Scientist: The target is a DinB family protein from a Dehalococcoidia bacterium: MLNPEIEVLLGRAATARFQLWSLVAVLEDGHFDQRAEGDTWSVREHLAHVAAVDRVTVEIVEALAGPRLDLSPFLALREPRRLDALADPGGVQAAAPHAREVVVERLRSLSPELLSIEVVLPARDAWSAPVSMQLRSYLAEWASHDTHHEAAIREAVRTSISPAALALAARSRR

The starting nanobody, numbered sequentially along its chain, is: DVQLQASGGGSVQAGGSLRLSCVASQNIPENAFLGWYRQVPGSQRERVALIKGDGTDYAGSVEGRFTISRDNAKNSIYLQMNNLKPEDSAVYYCRAFYYRQYWGQGTQVTVSS

Co-folded model of the target and the binder:
């Protein structure tokens, strides 16, 4: 039997990914090196991070072995990496769909009991505390994660992309 | 995999017209982004026209002169190019984007003054 809680999260992730790809579909080669004012990441780096988050989510799920998992070793793996595949939009187009297929397959096979396992994110800096949550809460954040990077990419290209192209990207299939 | 076959390029004098065609080897999803791009050697590939459903977008340099269309029954995308200028000379590529992207092999358009 399919896990209804997981299927809801996968549906949300699919919706967020579709909106992200709709924006990516209207980008031109020159947009990928742009960044929003104050953003440390370019469009290209945001997309590399999106693919990395899916891969790291698989690693997290495969590392579940007890009631609690410290996520510190996995967070470093989500930093953008300079890859030859990111030199053009085609590289991101190949890497991200594969990573998504793998994480979706793995989450569908996840035993429902594991959703209650505690995961702990380390303190972000010396002034903050570690964040503890259940795996289900972490996956809920994962399911909406693409939305944050879509917003950052949209801001990065806001003044350089045609308004008509943005309108096409914003059209819904609902 | 989807294969895209572009055709219709050629040589014309300035002010002339050409119609490019691109045929997909499989059905193209209704919500796919379909487009025409062009490239002059040594330059970045430029998006010329884009269509998704009923919506279109054009590069400013071709607006009013070029028209993109699709025929779902024929799995085809078209670019009608009118009032051609020497600056329109390039290799033209069609592209389909739906979760993955596919490119046609390109067709040369040469506009002489």

Colleague: All structures and binding effects here are computed, not measured, and reflect how a structure prediction model rates the interface.

Scientist: What does F33I/F97L do to the nanobody?

Colleague: It is predicted to diminish binding. Aromatic rings in CDR1 and CDR3 give way to branched aliphatic side chains, but neither design is placed reliably on the target, so contacts can't explain the drop.

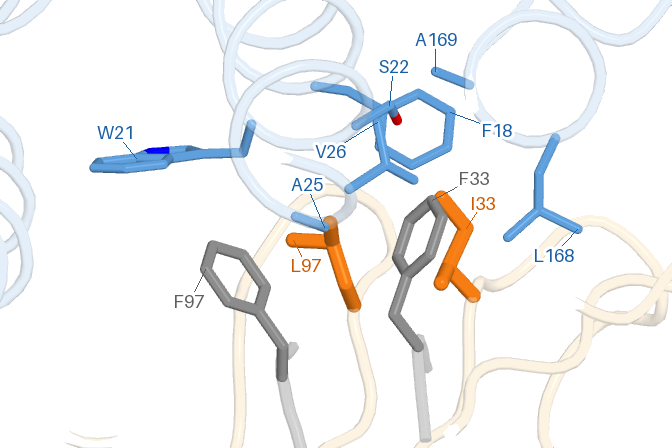
F33I/F97L near target F18, W21, S22, A25, V26, L168 and A169, with old side chains gray, new ones orange and target residues blue. These views use one predicted model apiece and draw its polar contacts as dashes; the text follows the consensus of the predictions, so the two can differ.

Scientist: And F33Y alone?

Colleague: It scores below the starting design, which remains our template, the best so far. Tyrosine keeps the ring and adds a hydroxyl, and the binding position stays uncertain.

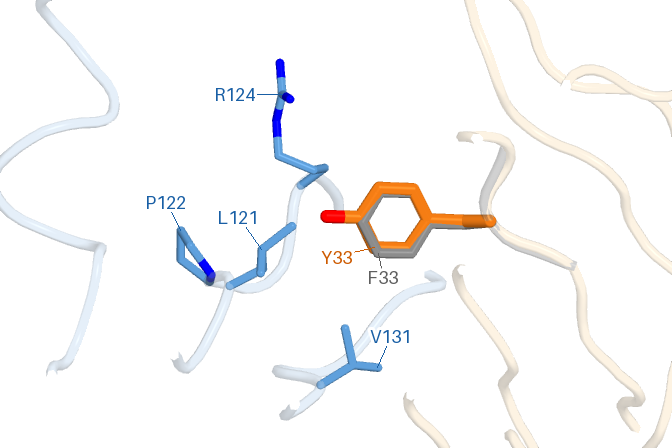
F33Y near target L121, P122, R124 and V131, with the old binder laid onto the new pose.

Scientist: How about N31D/F97M?

Colleague: The calculation disfavors it. CDR1 gains a negative charge and CDR3 trades a ring for a flexible chain, again without a dependable model of the complex.

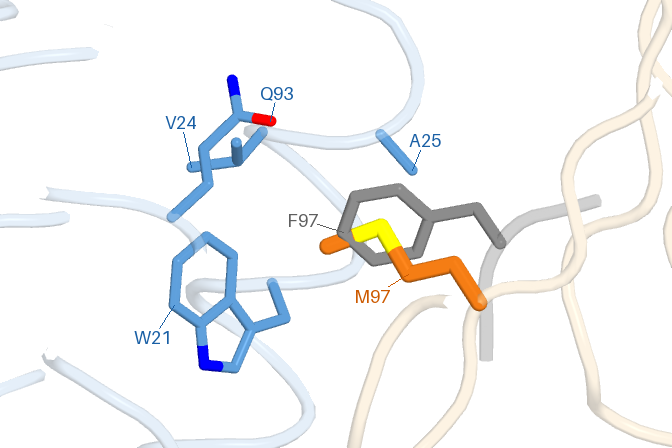
F97M beside target W21, V24, A25 and Q93.

Scientist: What about F97I/Y98F?

Colleague: That variant ranks lower. It removes a ring and a hydroxyl from neighboring CDR3 residues, but the docking is too uncertain to say why that matters.

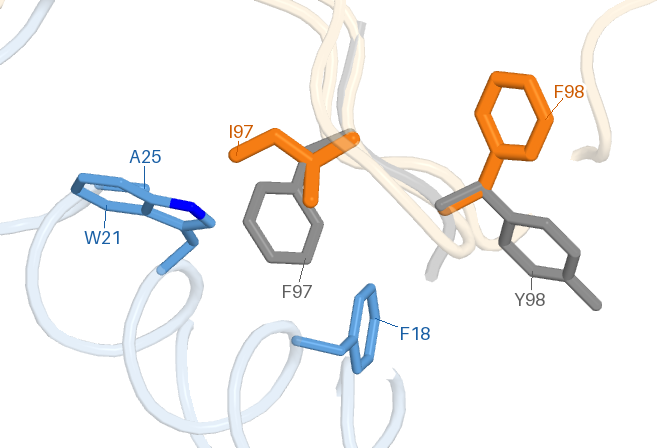
F97I/Y98F near target F18, W21 and A25, with the old binder laid onto the new pose.

Scientist: What happens with D57E/Y99T?

Colleague: Predicted affinity rises sharply, and this becomes the template. The nanobody now has a well-defined position. In CDR2, E57 rests against the target's helical A164 and A165, while in CDR3 the backbone of T99 hydrogen-bonds to target W21. Glutamate's extra methylene may provide reach, and the smaller threonine may let the loop approach, but the mutations come together, so neither can claim the gain.

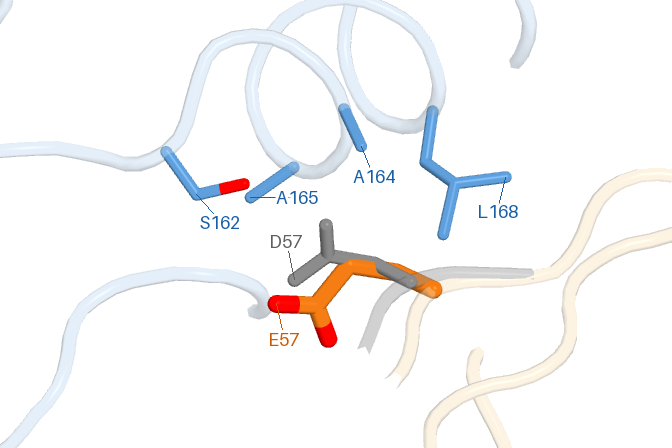
D57E beside target S162, A164, A165 and L168.

Scientist: On that template, what does F97H do?

Colleague: It scores far below. The nanobody's F97 lies against target W21, V24 and A25, a nonpolar helical patch. Histidine keeps V24 and A25 but loses W21, suggesting that a smaller, more polar ring covers the patch poorly.

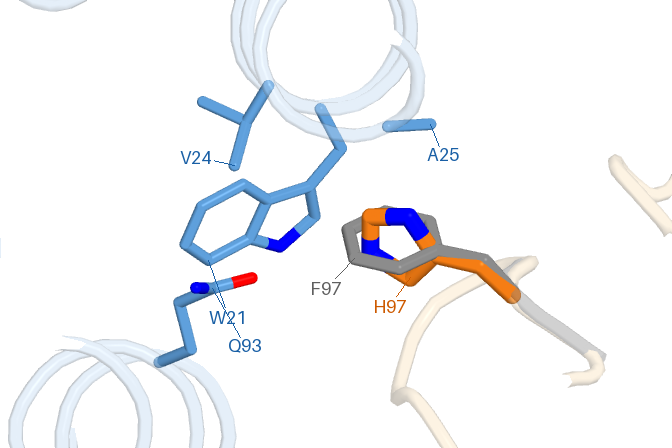
F97H beside target W21, V24, A25 and Q93.

Scientist: And F97L, which stays hydrophobic?

Colleague: Predicted affinity falls steeply, and the complex is no longer well defined. Hydrophobicity alone seems insufficient: leucine lacks the broad, flat face that phenylalanine offers the patch around target W21.

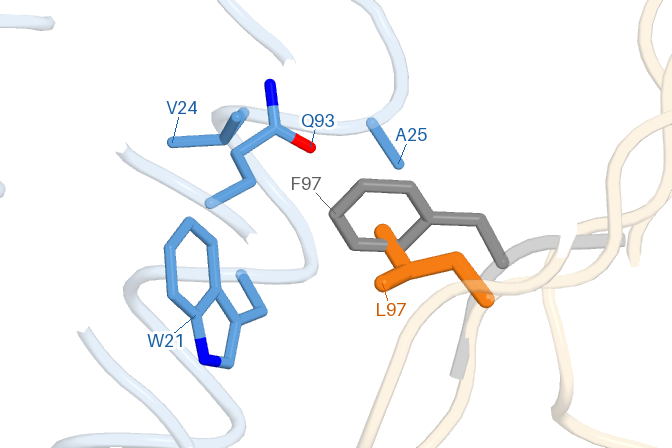
F97L beside target W21, V24, A25 and Q93.

Scientist: How does F33W/L50R fare?

Colleague: It is strongly disfavored by the calculation, with no reliable placement. In the template, F33 nestles among target S22, A25, V26, L168 and A169, and CDR2's L50 shares V26 and L168. A bulkier ring could crowd this largely nonpolar site, and arginine could bury a charge there. Either might be responsible.

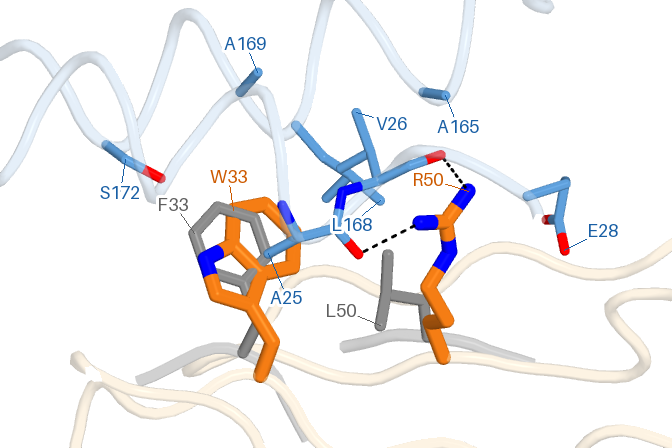
F33W/L50R beside target A25, V26, E28, A165, L168, A169 and S172.

Scientist: What about R95S/F97L?

Colleague: It ranks far lower, and the docking becomes uncertain. CDR3's R95 hydrogen-bonds to the backbone of target A25, which serine is probably too short to reach. But F97L already causes a large drop alone, so the cost of R95S is unclear.

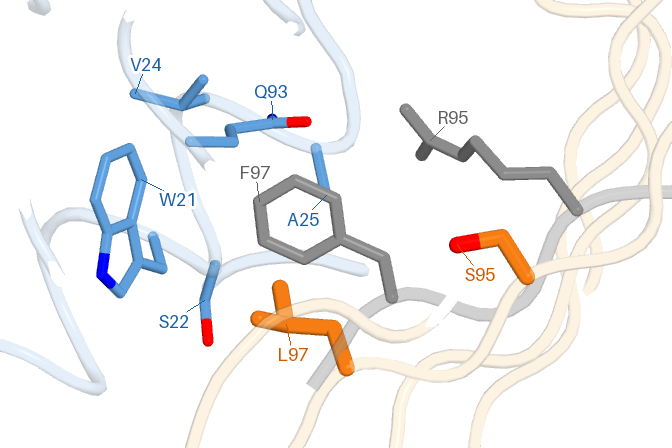
R95S/F97L beside target W21, S22, V24, A25 and Q93.

Scientist: What does G53E/R100Y do?

Colleague: It is predicted to boost binding and becomes the template. In CDR2, G53 has no consistent partner, whereas E53 hydrogen-bonds to S172 in a target loop. In CDR3, R100 lies against target P97 and forms a salt bridge with E101. Tyrosine keeps the P97 contact and hydrogen-bonds to E101 and the backbone of target H98. A ring suits proline's nonpolar surface, and the new bonds may offset the lost charge pair, though either mutation could drive the gain.

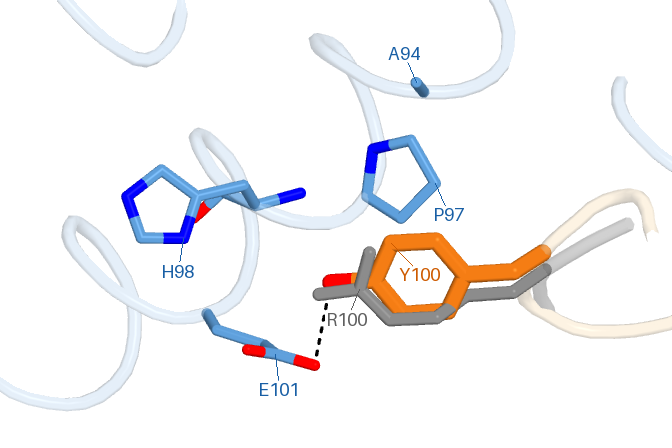
R100Y beside target A94, P97, H98 and E101.

Scientist: And F33I by itself?

Colleague: Predicted affinity falls a long way, and the model no longer settles on a position. The nanobody's F33 bridges two helical stretches of the target, around A25 and L168. Isoleucine is smaller and branches near the backbone, so it probably cannot span them.

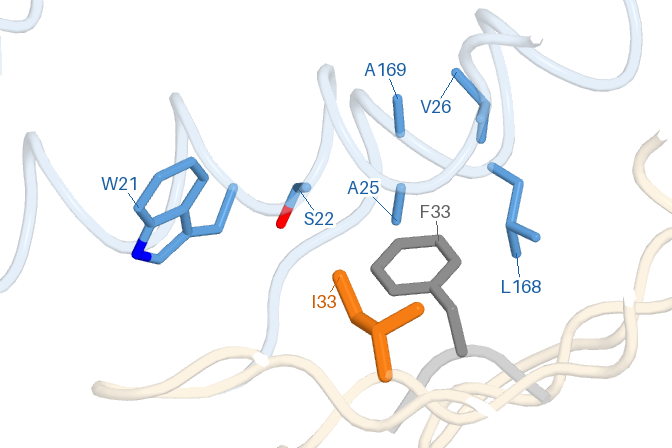
F33I beside target W21, S22, A25, V26, L168 and A169.

Scientist: Then F97I?

Colleague: It scores far below the template and cannot be placed with confidence. As with leucine, an aliphatic side chain seems a poor substitute for the ring against target W21, V24 and A25.

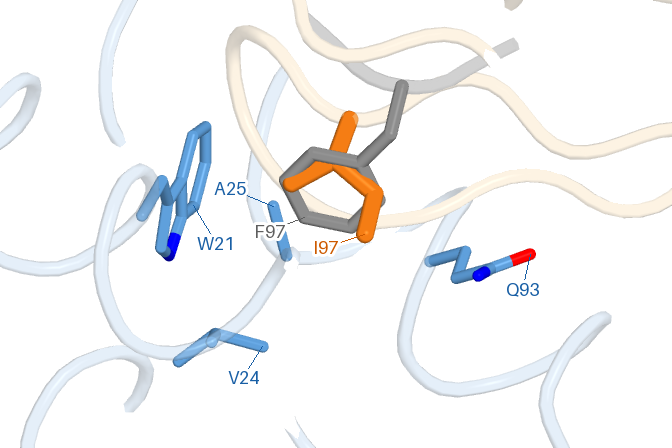
F97I beside target W21, V24, A25 and Q93.

Scientist: What about N31S/L50G?

Colleague: The pair is predicted to diminish binding greatly, leaving the docking unresolved. The nanobody's N31 only grazes target F18, while glycine removes the whole side chain that covers target V26 and L168. That makes L50G the likelier cause, though it isn't isolated.

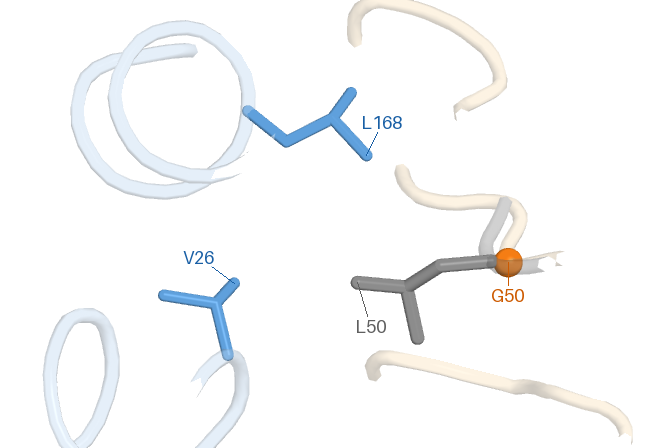
L50G beside target V26 and L168, with the variant laid onto the earlier design's pose.

Scientist: How does Q101N do?

Colleague: It ranks far lower. This CDR3 residue is shortened by a methylene, yet keeps its hydrogen bond to target Q93 and now also presses against it. The nanobody's K52 gains contact with target L168, while Y100 loses its bond to the target's H98 backbone. The loop may shift, but the contacts don't readily explain so large a drop.

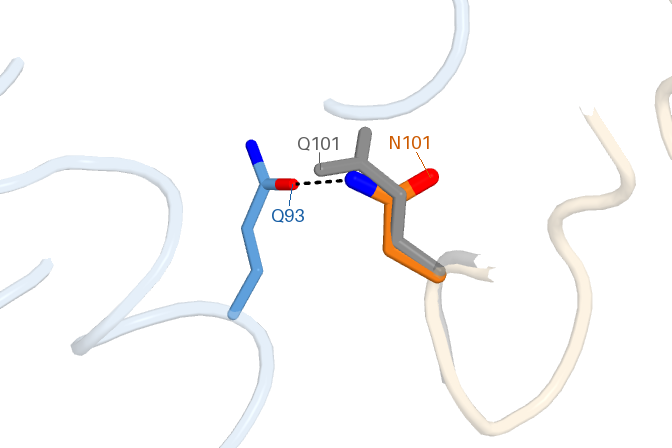
Q101N beside target Q93.

Scientist: And G55E?

Colleague: The calculation favors it, so it is kept. In CDR2, G55 only brushes target L168 and R171. Glutamate lies against both and forms a salt bridge with R171, and the nanobody's Y100 gains contact with target A94. In exchange, the nanobody's D54 loses its salt bridge to R171, and K52 its hydrogen bond to that residue's backbone. E55 may be the better partner because it combines charge pairing with packing.

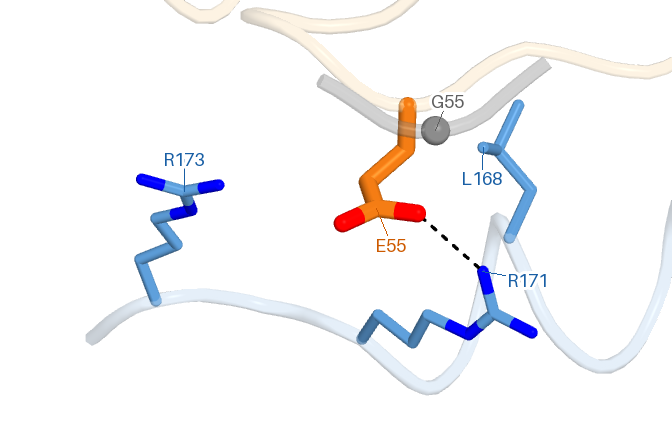
G55E beside target L168, R171 and R173.

Scientist: Which design is best overall?

Colleague: The one carrying G53E/G55E/D57E/Y99T/R100Y, which ranks far higher than the start and has a confidently predicted interface: DVQLQASGGGSVQAGGSLRLSCVASQNIPENAFLGWYRQVPGSQRERVALIKEDETEYAGSVEGRFTISRDNAKNSIYLQMNNLKPEDSAVYYCRAFYTYQYWGQGTQVTVSS

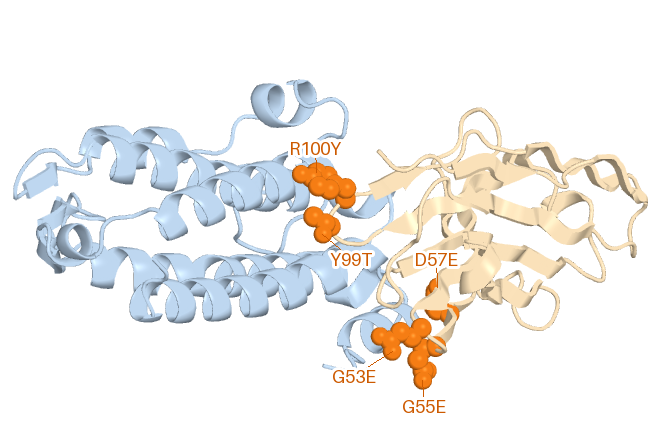
The final complex, with the target pale blue, the binder pale orange and side chains that differ from the start as orange spheres.

Scientist: So what does this target want from a binder?

Colleague: The predictions favor a hydrophobic center with polar edges. The nanobody's F33 and L50 cover the surface around target V26 and L168, and F97 covers W21, V24 and A25. R95 bonds to the target's A25 backbone, and the backbones of Y98 and T99 bond to target W21.

At the edges, they favor glutamate at 55 against target R171, and at 57, where it hydrogen-bonds to target S162. Tyrosine at 100 both packs and hydrogen-bonds around target P97 and E101. Framework R45 and R47 pair with target D29 and E28, though neither is varied. E53's bond to S172 is not among the final contacts, so its role is less certain.

The calculations argue against replacing phenylalanine at 33 or 97, even with another hydrophobic residue, and against shortening Q101. Charging or removing the L50 side chain also looks costly, although that evidence comes only from paired mutations.